Side-chain replacements in a minibinder against an LprI family protein

The target was a lysozyme inhibitor LprI family protein from Pseudomonadota.

Target sequence: MYIPCQRISWMLGTAMSMALPSAQAATACEDKAQNQAQLTACAAADLKQANARLNQLYREMQTRLSGDQRTVKLLVDAQKKWLGFRDAECALQTVRTTGGSIQSMNVASCLAALTQSRAKDFENLLGCSLAAGEQERASCAIPREASR

Starting binder sequence: MKEKVEFAKELIKIVKSPDIIFNAALEIARELFHKEENKDIAYNFLKILLELVQELKKTDDEDEIEKLKEQFIKVIDIMYEIYKELEK

All structures and outcomes were computed rather than measured, with each effect resting on how a structure prediction model scored the interface.

The first step, F7A in helix 1 of the binder, was predicted to improve binding greatly. The phenylalanine had lain against target residues T40, A44, S104 and A108, whereas the alanine reached only T40. In exchange, binder residues E3 and K4 settled against target A37, and K4 formed a hydrogen bond to the backbone of target S101, although binder V15 drew away from target D87. The bulky ring had probably held the start of the helix off the target, so that a methyl group allowed a closer fit. The F7A design became the baseline.

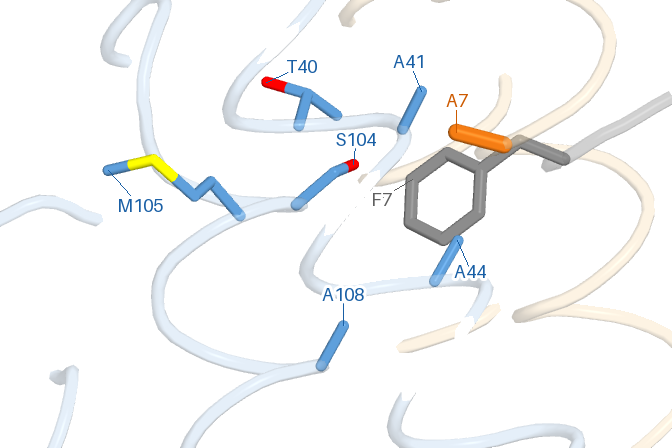
F7A with target T40, A41, A44, S104, M105 and A108, the old side chain in gray, the new one in orange and target residues in blue. Throughout, dashed lines are the polar contacts of just the one model drawn; the description keeps to bonds found in a majority of the models.

E27Q, in helix 2, was far inferior to the baseline by the score. The glutamate had rested against target S104 and hydrogen-bonded to both its side chain and its backbone. Glutamine bonded to the backbone of target G100 instead, while binder K4 switched from target S101 to Q36. A carboxylate can accept hydrogen bonds at both oxygens, and the similarly sized amide apparently could not reproduce that arrangement. E27 was retained.

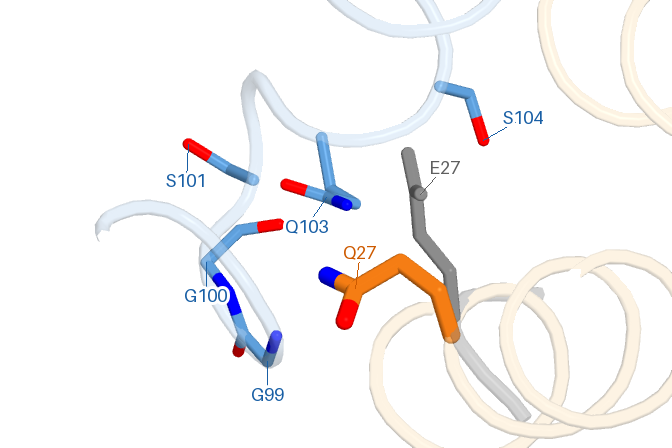
E27Q beside target G99, G100, S101, Q103 and S104.

The replacement E10Y in helix 1 was predicted to be tolerated, with no clear gain. Tyrosine kept the glutamate's contact with target K48 and extended to L47. Binder L11 and V15 picked up target A108 and D87, respectively, but binder A7 lost target T40 and binder I14 lost target N51. These shifts may have cancelled out, and the baseline stayed as it was.

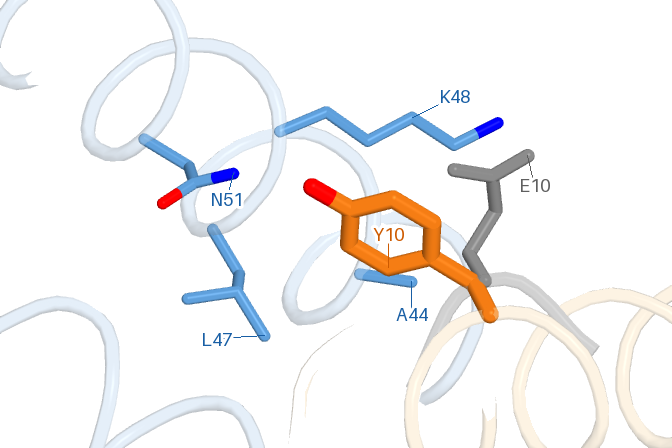
E10Y with target A44, L47, K48 and N51.

K4E, near the start of helix 1, was predicted to impair binding severely. Glutamate still touched target A37, but it could not donate the hydrogen bond that lysine had made to the backbone of target S101. Binder E3 also lost its contact with target A37, as did binder L11 with target S104. The lysine seemed to fasten this end of the helix to the target loop, and it was kept.

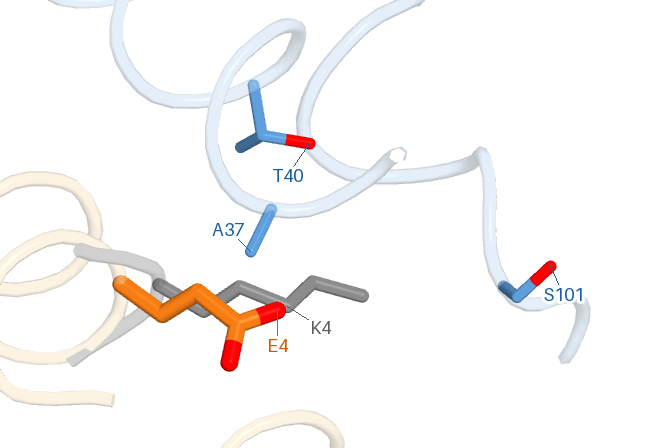
K4E near target A37, T40 and S101.

In helix 2, E31Q was predicted to be highly damaging. Both glutamate and glutamine only grazed target S101, and the sole difference elsewhere was a new hydrogen bond from binder K4 to target Q36. These contacts did not explain so large an effect. The negative charge may have helped to position nearby basic side chains of the binder, but this was conjecture. The replacement was discarded.

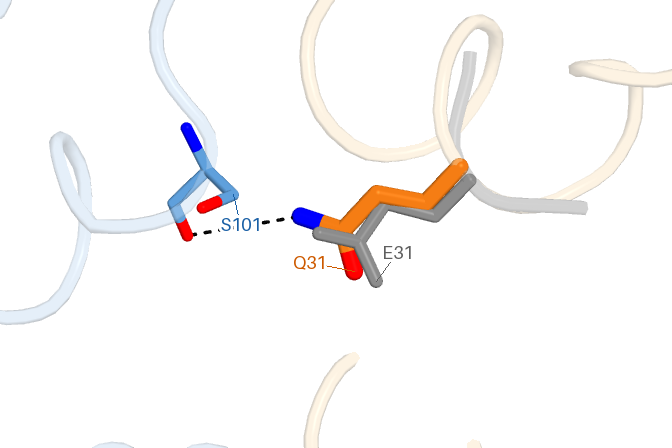
E31Q next to target S101.

K16Y, in the loop after helix 1, was about level with the baseline by the score. The residue's backbone hydrogen bond to target D87 persisted, the new ring leaned on target L83, and binder E62 formed a salt bridge with target K80. The added contacts brought no evident benefit, perhaps because they lay at the exposed rim of the site. The tyrosine was not carried forward.

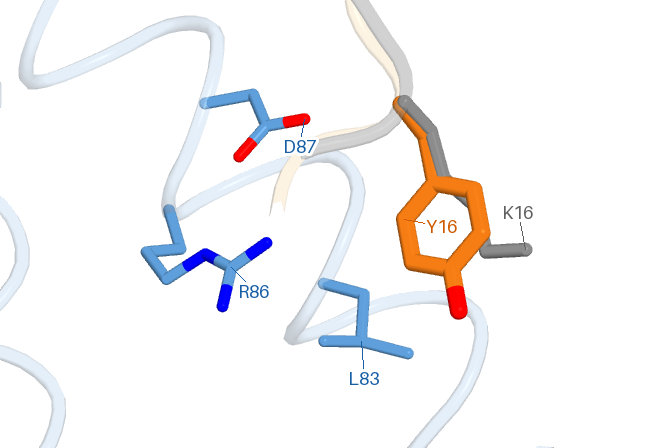
K16Y with target L83, R86 and D87.

The next step, I20P in helix 2, was far inferior by the score. Isoleucine had sat against target D87 and V107, but the proline variant could not be placed reliably on the target, so its contacts were unknown. Proline has less nonpolar reach, lacks a backbone amide hydrogen and restricts the chain, and it may have disturbed both the packing and the local shape of the binder. I20 stayed.

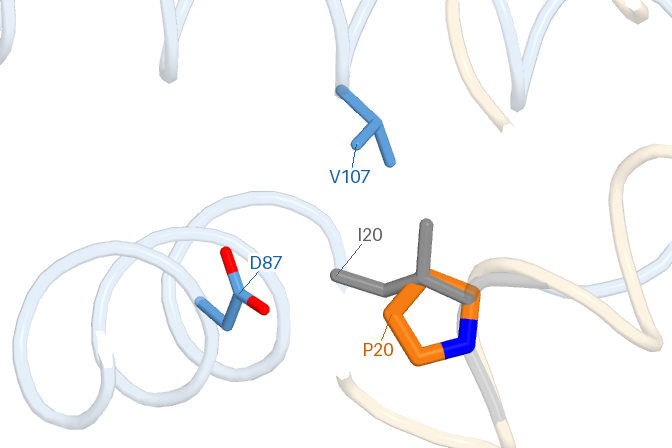
I20P laid onto the earlier design's pose, with target D87 and V107.

E10I was predicted to improve binding. Where glutamate had met only target K48, isoleucine lay against both A44 and K48, and the other contacts were unchanged. A branched hydrocarbon plausibly suited the alanine methyl group and the aliphatic stem of the lysine. Tyrosine had also offered nonpolar surface here, but at the cost of neighboring contacts, which suggested that size and shape mattered as well. F7A+E10I became the baseline.

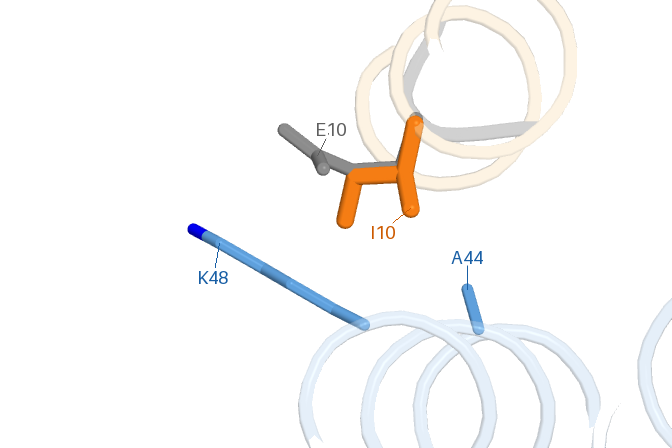
E10I beside target A44 and K48.

Against this baseline, K16N was predicted to leave binding essentially unchanged. Asparagine preserved the main-chain hydrogen bond to target D87. Binder V15 gained contact with target D87 and L111, while binder E27 packed less closely on target S104. Since lysine, tyrosine and asparagine all served about equally, this loop position probably contributed mainly through its backbone. The baseline kept K16.

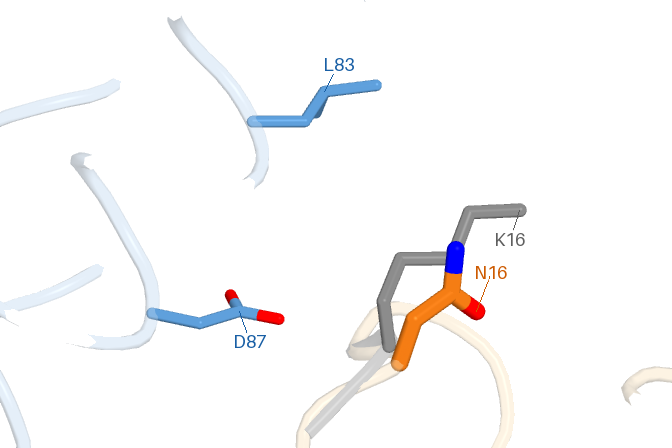
K16N with target L83 and D87.

A large impairment of binding was predicted for L11F in helix 1. Leucine had fitted against target S104 and V107, whereas phenylalanine left S104 and spread over L47, V107, A108 and L111. At the same time, binder E27 lost its packing on target S104 and its hydrogen bond to that residue's backbone, and binder E3 parted from target A41. Although the ring found hydrophobic partners, it probably wedged the surfaces apart at more valuable points. The leucine was retained.

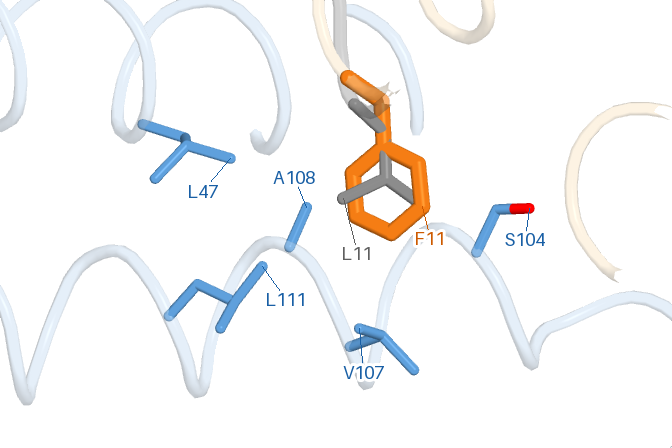
L11F among target L47, S104, V107, A108 and L111.

I14R, at the end of helix 1, was predicted to be strongly damaging. Arginine maintained the isoleucine's contacts with target L47 and N51 and the backbone hydrogen bond to target R86. However, it also lay against target K48, bringing like charges together, and binder I10 lost its own contact with that lysine. Repulsion and crowding likely outweighed a new contact between binder V15 and target D87, and the baseline was unchanged.

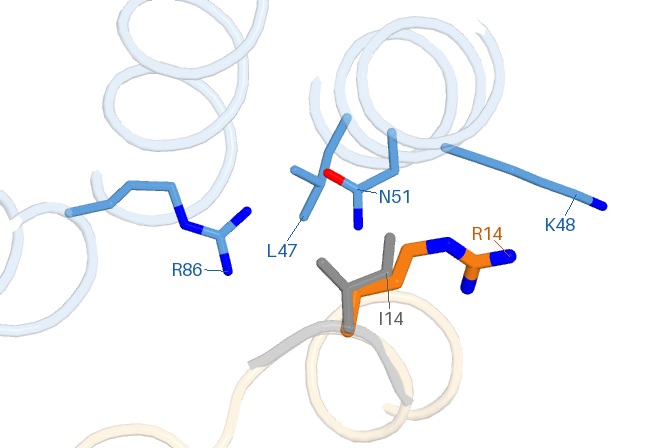
I14R with target L47, K48, N51 and R86.

The loop replacement V15L was inferior by the score. Valine had only brushed target R86, D87 and L111, while the longer leucine made firm contact with L111. Binder L11 and I20 both left target V107, shifting toward target A108 and A91, respectively, and binder E27 lost its packing on target S104. The extra bulk seemed to displace neighbors from better positions, so valine was kept.

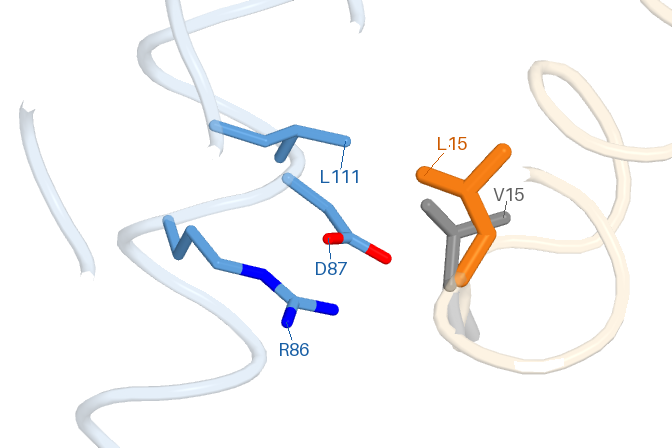
V15L near target R86, D87 and L111.

A7F, which restored the original phenylalanine with I10 now present, was predicted to impair binding. Alanine had touched only target T40, and the ring added A43, A44, S104, M105 and A108. Yet binder E3 lost target A41, and binder K4 lost both target A37 and its hydrogen bond to the S101 backbone. This mirrored the first step and supported the inference that a small residue here let the helix seat properly. A7 remained.

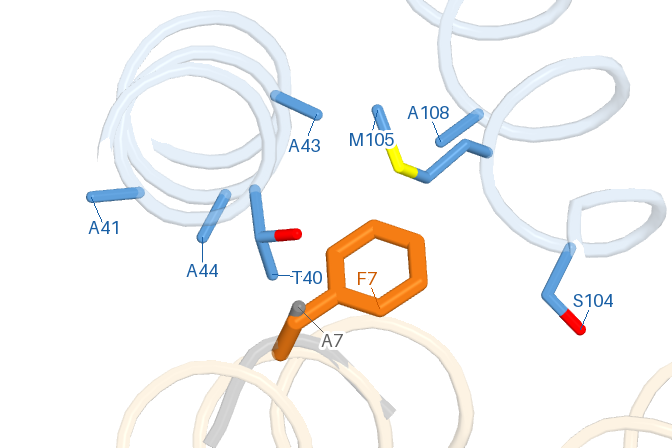
A7F with target T40, A41, A43, A44, S104, M105 and A108.

E62T, in helix 4, was predicted to be tolerated, with little effect either way. The glutamate had made only glancing contact with target K80, and threonine had no consistent partner on the target. The position appeared to be peripheral, in keeping with the lack of benefit when its salt bridge formed in the K16Y variant. The replacement was not adopted.

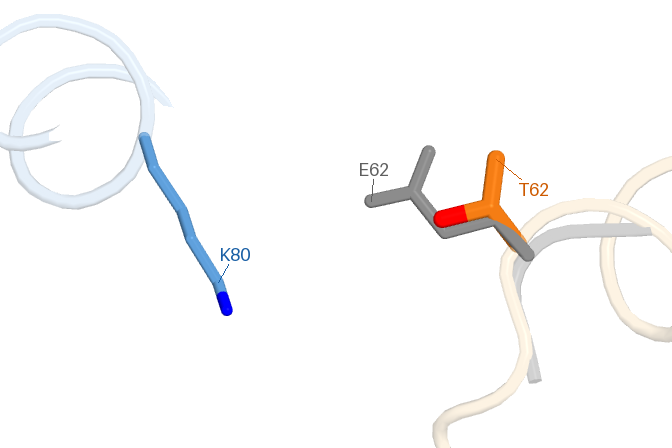
E62T and target K80.

By the score, N23F in helix 2 was comparable to the baseline. Asparagine had scarcely reached target T98, whereas phenylalanine lay across T98 and G99. This stretch of target loop may have been too open to bury a ring usefully, and N23 was left in place.

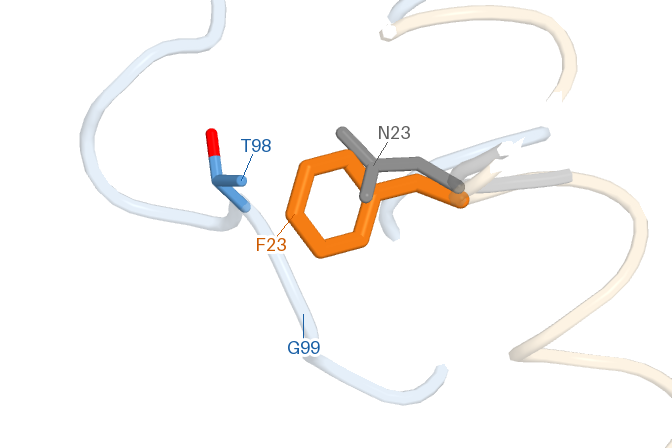
N23F beside target T98 and G99.

I14L was predicted to be damaging. Leucine kept the contacts with target L47 and N51 and the backbone hydrogen bond to target R86, and it also reached target K48. Binder I10 lost contact with that lysine, and binder E3 with target A41. Both leucine and arginine thus seemed to intrude on space used by I10, and the absence of charge repulsion could explain the smaller penalty for leucine. I14 was retained.

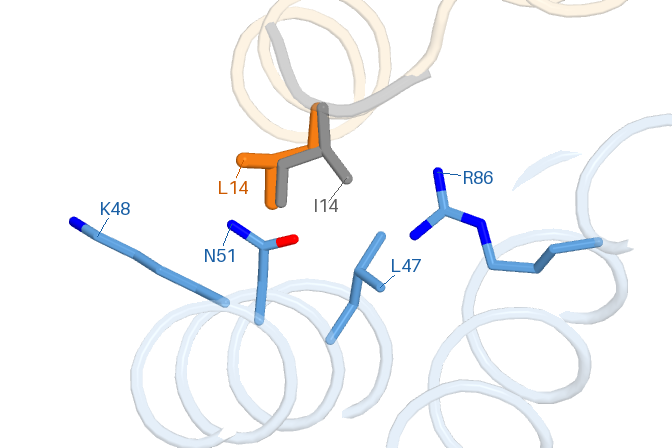
I14L with target L47, K48, N51 and R86.

The best design overall was F7A+E10I, which was far superior to the starting binder by the score and had a confidently predicted interface.

Final binder sequence: MKEKVEAAKILIKIVKSPDIIFNAALEIARELFHKEENKDIAYNFLKILLELVQELKKTDDEDEIEKLKEQFIKVIDIMYEIYKELEK

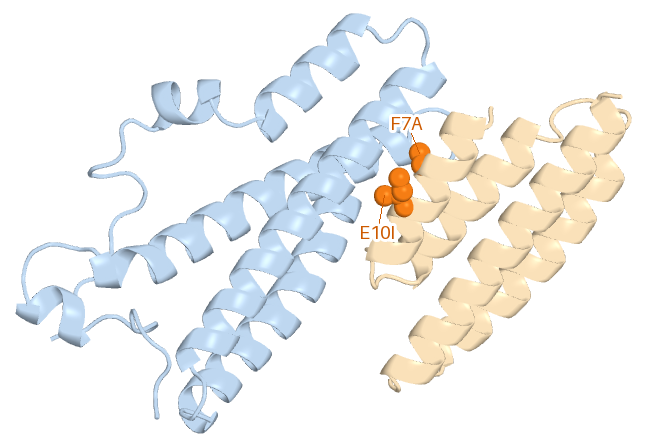
The final complex, with the target in pale blue, the binder in pale orange and the side chains changed by F7A+E10I as orange spheres.

For this target, the predictions favored a binder whose first helix lay close against the target's helices, with nonpolar side chains of the proper size. That meant a small alanine at binder position 7 against target T40, isoleucine at 10 against A44 and K48, leucine at 11 against S104 and V107, and isoleucine at 14 against L47 and N51. A compact valine was preferred at binder position 15, and isoleucine at 20 continued the packing onto target D87 and V107.

Around this core, the favored polar groups were lysine at binder position 4, bonded to the backbone of target S101, and glutamate at 27, bonded to target S104. Glutamate was also preferred at binder position 31, for reasons the contacts did not reveal. The backbone of binder K16 and S17 held target D87, and binder R30 bonded to the backbone of target G99, although S17 and R30 were never varied. Binder positions 16, 23 and 62 accepted the replacements tried without benefit. The predictions argued against aromatic bulk at binder positions 7 and 11, longer side chains at 14 and 15, positive charge beside target K48, proline at 20, and reversing the charge at 4 or removing it at 27 or 31. Above all, they favored side chains that fitted without displacing their neighbors over those that merely touched more of the target.